# Reading an antibody interface with ribosomal protein L29, swap by swap

Our target is 50S ribosomal protein L29 from Bacillaceae, possibly a single domain of it: MIYYLFNEKERVQLEDLLCHELIEVRALLDKAEIVGRSDMSKFRALKEKRELLLCLFYKISNNKEERLDL

We start from this antibody Fv, with its heavy chain (HC) and light chain (LC) each numbered sequentially: VH: EVQLVQSGAEVKKPGASVKVSCKASGYTLTSNDIHWVRQAPGQGLEWIGGILFLVLFIKYRRKFQGRVTMTADTSTSTVYMELSSLRSEDTAVYYCTREYSTPEIRKLDYWGQGTLVTVSS VL: DVQVTQSPSSLSASVGDRVTITCRSSQSLDGGPGPPSLSWYLHKPGKAPQLLIYGASSRASGVPDRFSGSGSGTDFTLTISSLQPEDFATYYCLQDTFLSKTFGQGTKVEIK

The two are predicted to dock like this:
């Protein structure tokens, strides 16, 4: 297993990149739901991508932030 | 029509805690992030933190870390901000506000009416 | 962290005057996928803040066209072309990301 250290500027930049991507994926998921069931394979792939991006976001988050349980 | 309606004014003693509510209507609460902003007398607007429904996360400004807790109750479409270990400098009007965001745009488009919290001995 | 500084801190003006308020960021706000993440808010005592301008230059819905925003990089400007009685207020710029918000210190516009 390989580990990398990020400084605070790098960590913040990664957070921003992940949030931008998450907004994009949310927009695509909302559009697919409006169009309906025309491509369930693509819809599933987008959901899997969202989960991976959230996992990455939580990995780079500092411990001063809290997860929101819904 | 989107509305954010906050709980009423509070008077507290130093060392106490306060919990302010913000009820959202006219949209689905989890569709947009909610932020808290305050203004102390003679001071400017100050961001406290936010509930980031986009990433299922809560972010606090470093200054407030350890004293603030933000929560959401989706069943009542209400968010809460609790500030503990109150000091006189925490006297302020506290606002909740909704963030509209796309990859290109960020704006705080709707605001609650504000809640005056007074901390005095 | 990004710092945001407004100028002036206050000004006195008469109805009909052209008013210009500037906002300077410690880091360039260029380079994102859209316009700079810089917005302007109006705040009157006893009322909630009101969004005026987002994306440096886009007017929010219902905002009169005497309000305009401009700028890029580190320097941004709010202009009121002809000040009206209802425009006496404190104005704030906001630099933001999804994860962090920084308000300018405010510019109070007062009656001369």

All the structures and binding effects we discuss are computed predictions, and none has been measured.

## 1. LC P33Y and LC F98D

We begin with two swaps, LC P33Y in CDR-L1 and LC F98D in CDR-L3, and the design ranks about level with the start. The tyrosine keeps the proline's contact with target H20 and adds L17. The aspartate gives up the phenylalanine's contacts with target C19, H20 and I23, lying instead against V12 and near the like charge of E15. Gains and losses may cancel, but we cannot separate them here. The start remains the current lead.

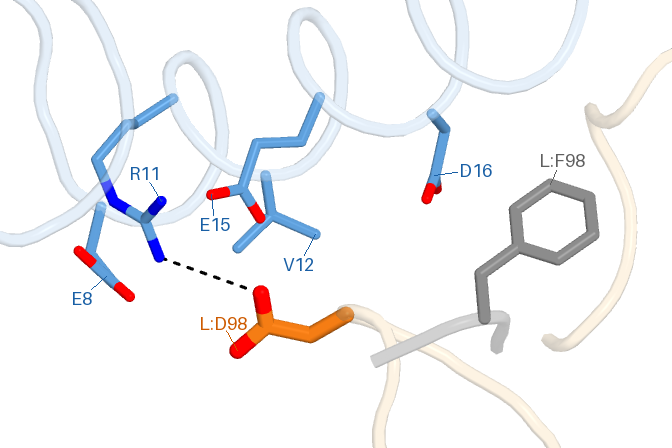
LC F98D near target E8, R11, V12, E15 and D16, with the old binder laid onto the new pose, the old side chain gray, the new one orange and target residues blue. These views use one predicted model apiece and draw its polar contacts as dashes; some don't hold up in repeat predictions, and the text doesn't count them.

## 2. LC F98W

On its own, LC F98W leaves the prediction essentially unchanged. Tryptophan covers the same helical patch as phenylalanine, target C19, H20 and I23, and extends to D16. There seems to be room for a bigger ring but little reward for it, so we keep the current lead.

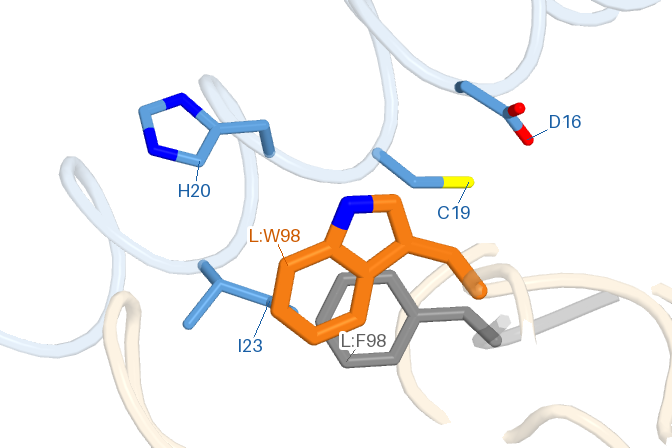
LC F98W beside target D16, C19, H20 and I23.

## 3. HC L56Y

Moving to CDR-H2, we have HC L56Y, which comes out ahead in the prediction. The leucine rests against target L70, while its backbone hydrogen-bonds to target Y58 and to the backbone of target L68. Tyrosine preserves all of that and also reaches target L54, on a helix. Covering more hydrophobic surface may be what helps in this setting. This design becomes the current lead.

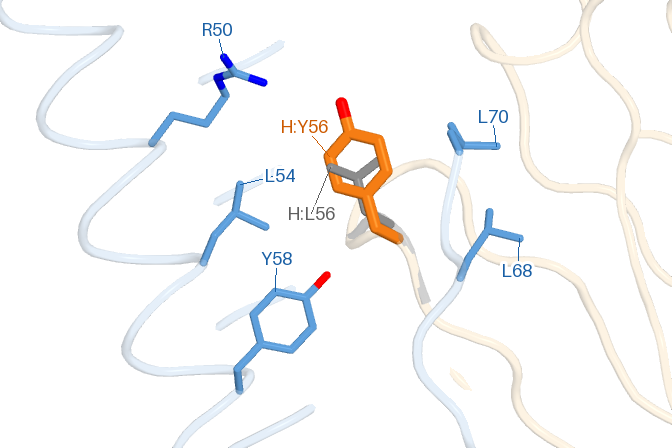
HC L56Y among target R50, L54, Y58, L68 and L70.

## 4. HC F53Y and LC F98P

Now we add HC F53Y in CDR-H2 and LC F98P in CDR-L3, and the modelled interface improves. Notice that both residues touch less than before. HC Y53 stays on target L68 but leaves L70, and LC P98 retains target C19 while letting go of H20 and I23.

The contacts do not explain the gain. Proline may steady its loop, or the tyrosine hydroxyl may suit a partly exposed site, but we cannot credit either swap alone. Both go into the current lead.

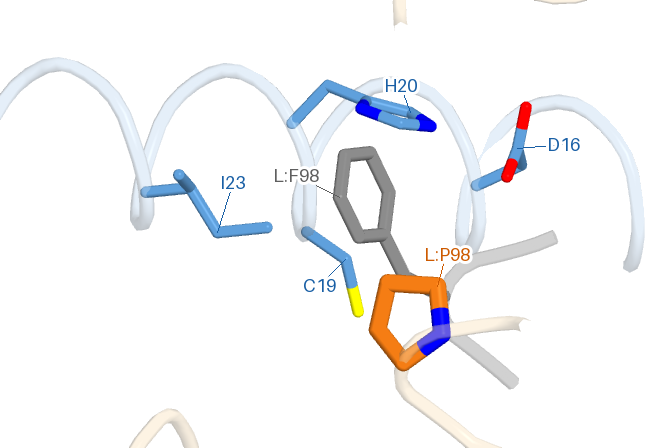
LC F98P beside target D16, C19, H20 and I23.

## 5. HC Y56G

With HC Y56G, the design scores far below the current lead. Tyrosine lies against target L54, L68 and L70, whereas glycine retains only the backbone hydrogen bond with L68. The bond to target Y58 goes, the pose shifts, and neighboring HC L54 and HC V55 lose some of their hydrophobic contacts. We can infer that a side chain here both covers the target and helps hold CDR-H2 in shape. The current lead stands.

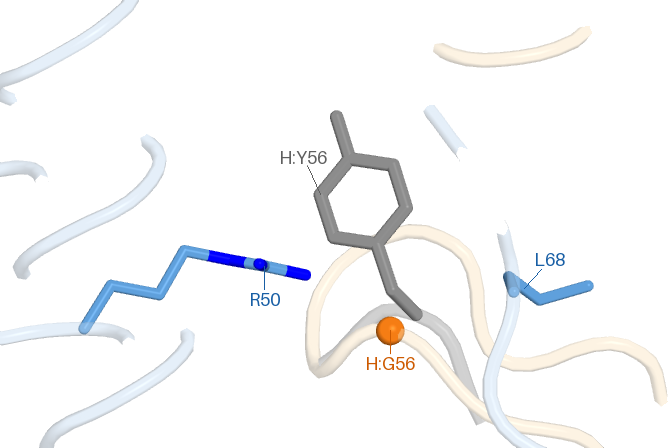
HC Y56G with target R50 and L68, the old binder superimposed on the new pose.

## 6. LC L99K

Back in CDR-L3, LC L99K is predicted to be very harmful. Leucine nestles against target E15, C19 and F57, while lysine only grazes E15. You might expect a positive charge to pair with that glutamate, but no salt bridge appears. The site seems to call for a nonpolar side chain over target C19 and F57, and we keep the leucine.

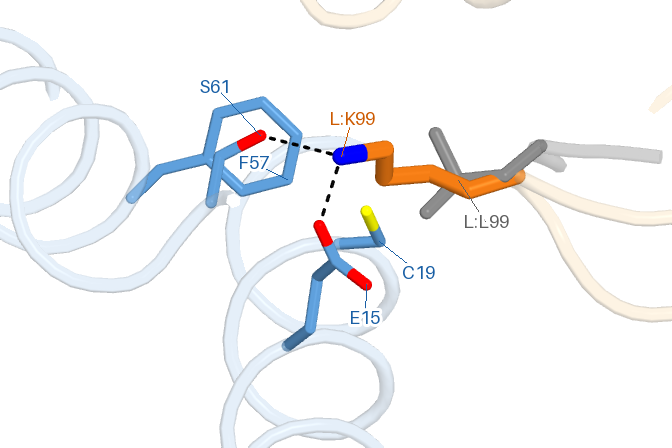
LC L99K near target E15, C19, F57 and S61.

## 7. LC G31L

The design with LC G31L, in CDR-L1, ranks worse than the current lead. Glycine has no lasting contact with the target, while leucine meets target V12 and D16 and makes a backbone hydrogen bond to Q13. But the pose moves: LC P33 comes off target H20, and LC L99 comes off target C19. The new contacts may come at the expense of more useful ones, and the swap is dropped.

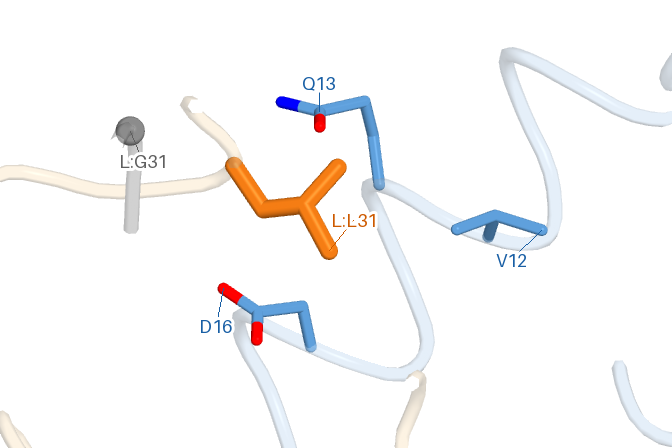
LC G31L alongside target V12, Q13 and D16.

## 8. HC S101W and LC G32Y

Here HC S101W in CDR-H3 joins LC G32Y in CDR-L1, and the pair comes out behind in the prediction. At HC 101, a backbone hydrogen bond to target R26 gives way to tryptophan lying against I23 and R26. LC 32, previously without a stable contact, gains a backbone hydrogen bond to target H20.

These contacts offer no clear reason for the decline. Either bulky ring might strain its loop, though we cannot tell which. Neither is carried forward.

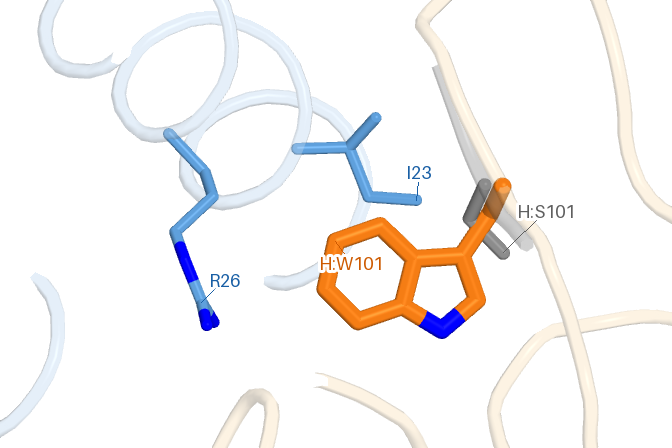
HC S101W next to target I23 and R26.

## 9. HC Y56W

With HC Y56W, the modelled interface deteriorates sharply. Tryptophan still touches target L54 and L70, reaches R50, and preserves the backbone pairing with L68. However, it no longer rests against L68, and the backbones of both HC 55 and HC 56 lose their hydrogen bonds to target Y58. The larger ring probably keeps the loop from seating closely. We stay with the current lead.

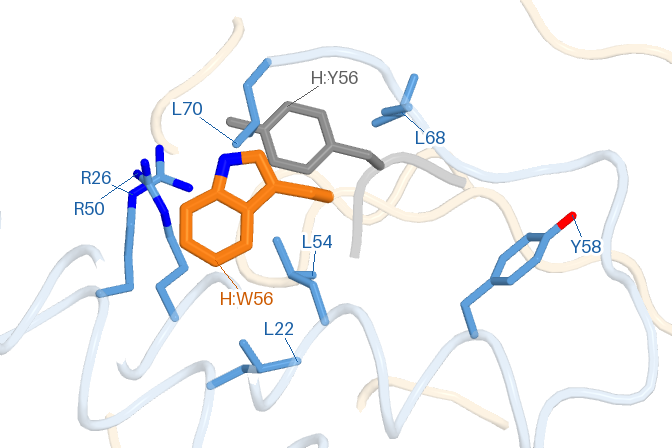
HC Y56W amid target L22, R26, R50, L54, Y58, L68 and L70.

## 10. HC L54D

Two positions away in CDR-H2, HC L54D ranks far worse. Leucine covers target C19, L22 and I23, a hydrophobic stretch of helix. Aspartate retains only I23 from that patch and forms a salt bridge with target R26. Neither the bridge nor HC V55 picking up target C19 and L22 makes up the difference. A charge beside this nonpolar surface is likely costly, and the leucine stays.

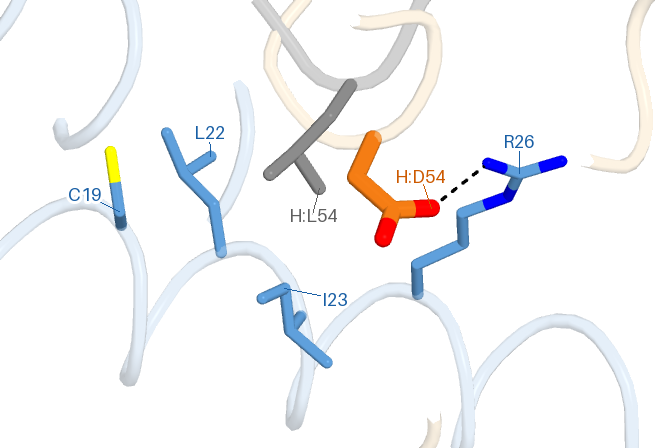
HC L54D facing target C19, L22, I23 and R26.

## 11. HC S101R

In CDR-H3, HC S101R is predicted to be harmless, though no help. The serine's backbone hydrogen bond to target R26 is replaced by arginine leaning on I23. Meanwhile, target C19 and L22 pass from HC L54 to HC V55, which loses its bond to target Y58. It looks like an even exchange, suggesting that the bond to R26 is dispensable. The current lead is unchanged.

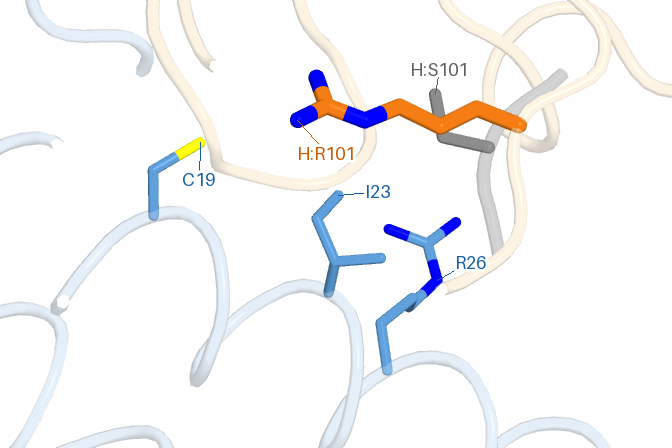
HC S101R with target C19, I23 and R26.

## 12. HC Y56L

HC Y56L restores the starting residue, and the design scores above the current lead. Leucine gives up the tyrosine's side-chain contacts with target L54 and L68, but keeps L70 and the backbone hydrogen bonds to Y58 and L68.

Remember that the opposite swap is favored in design 3. The background now includes HC Y53 and LC P98, so the preference may depend on context, although the contacts do not explain the reversal. What leucine and tyrosine share, unlike glycine and tryptophan, is that both preserve the bond to target Y58. We take this design as the current lead.

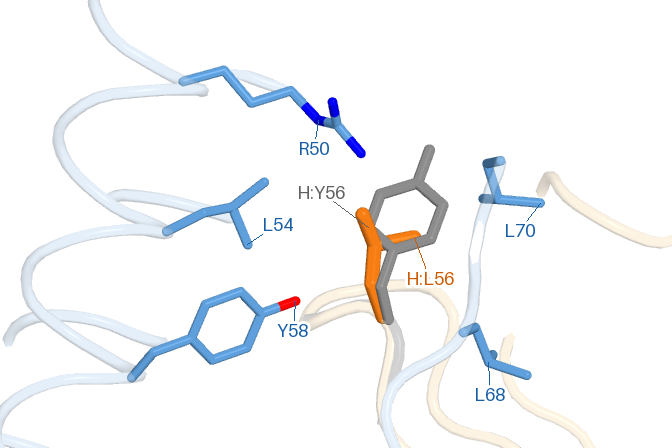
HC Y56L among target R50, L54, Y58, L68 and L70.

## 13. HC L54I and HC F57R

Two CDR-H2 swaps, HC L54I and HC F57R, together score about even with the current lead. Isoleucine holds the leucine's patch of target C19, L22 and I23 and adds R26. Arginine keeps the phenylalanine's contact with target R67, trading N63 and E66 for Y58 and a hydrogen bond to S61.

Nearby, HC K59 gains a salt bridge with target E65, while HC V55 and HC L56 lose their bonds to target Y58. So those bonds can apparently be traded for other interactions. We adopt neither swap.

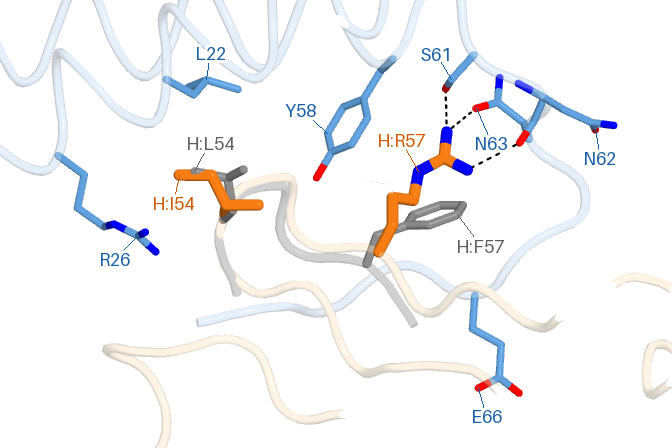
HC L54I and HC F57R with target L22, R26, Y58, S61, N62, N63 and E66.

## 14. LC P33S

In CDR-L1, LC P33S makes little difference to the ranking. Proline touches target L17 and H20, whereas serine makes no consistent contact. We can infer that the proline's contacts contribute little to predicted binding. The current lead stays as it is.

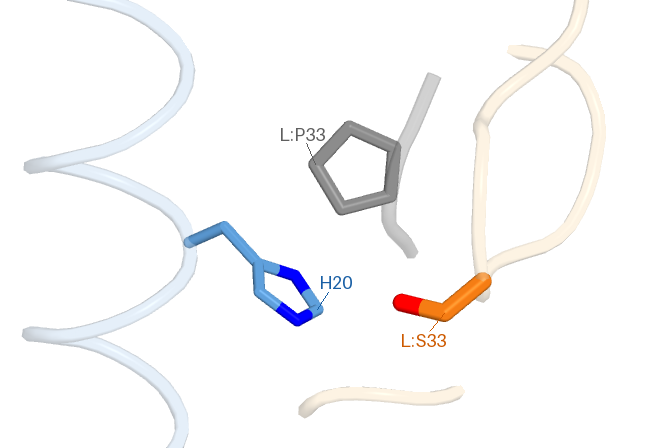
LC P33S near target H20, with the old binder placed on the new pose.

## 15. HC S31Y and HC D33E

Turning to CDR-H1, HC S31Y with HC D33E comes out far behind in the prediction. Both original residues only brush target R26. The variant cannot be placed on the target with confidence, so we have no new contacts to interpret and cannot blame either swap individually. Both are left out.

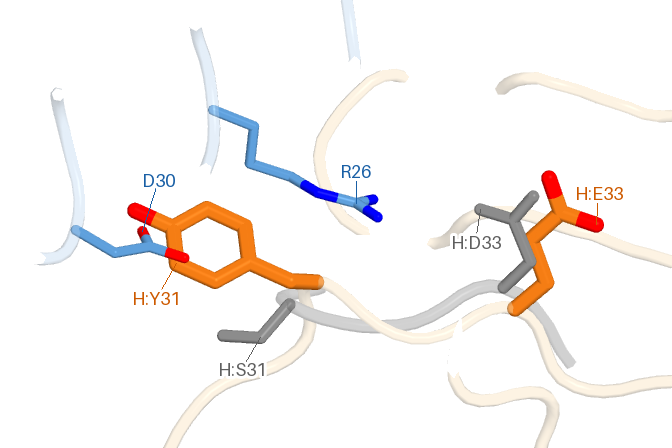
HC S31Y and HC D33E near target R26 and D30, with the variant laid onto the earlier design's pose.

## The overall lead and what the target wants

The highest-ranking variant is design 12: VH: EVQLVQSGAEVKKPGASVKVSCKASGYTLTSNDIHWVRQAPGQGLEWIGGILYLVLFIKYRRKFQGRVTMTADTSTSTVYMELSSLRSEDTAVYYCTREYSTPEIRKLDYWGQGTLVTVSS VL: DVQVTQSPSSLSASVGDRVTITCRSSQSLDGGPGPPSLSWYLHKPGKAPQLLIYGASSRASGVPDRFSGSGSGTDFTLTISSLQPEDFATYYCLQDTPLSKTFGQGTKVEIK

It differs from the start only by HC F53Y and LC F98P, and it ranks far better. Its interface is predicted with moderate confidence.

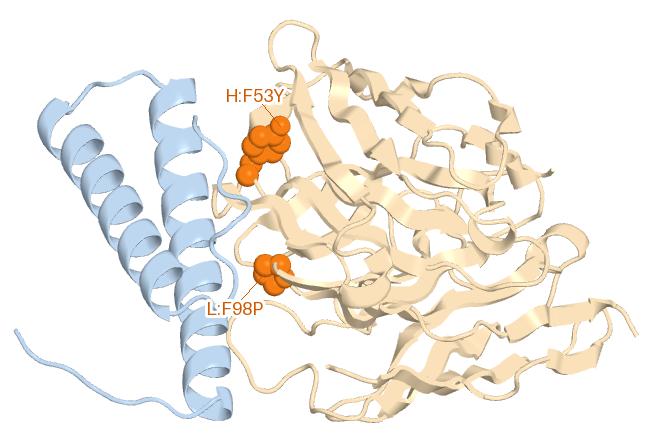
The whole final complex, with the target pale blue, the binder pale orange and the side chains changed by HC F53Y and LC F98P as orange spheres.

So what do the predictions favor? They favor an interface centered on CDR-H2. The backbones of HC L56 and HC I58 pair with target L68 and E66, HC I51 and HC Y53 rest on target L68, and HC V55 meets target F57. At HC 56, leucine or tyrosine fits, with leucine preferred once HC Y53 and LC P98 are present. Those two are favored as a pair.

They also favor aliphatic side chains around target C19. That means leucine at LC 99, reaching target F57, and leucine at HC 54, covering target L22 and I23. Isoleucine may serve at HC 54 too, though we see it only alongside another swap. LC 33 and HC 101 look more permissive, accepting serine and arginine respectively.

The predictions advise against aspartate at HC 54, lysine at LC 99, and glycine or tryptophan at HC 56. They also suggest caution with added bulk at the edges, whether at LC 31, at HC 101 with LC 32, or at HC 31 with HC 33. For this target, they favor keeping the hydrophobic patches covered and CDR-H2 seated over simply adding contacts.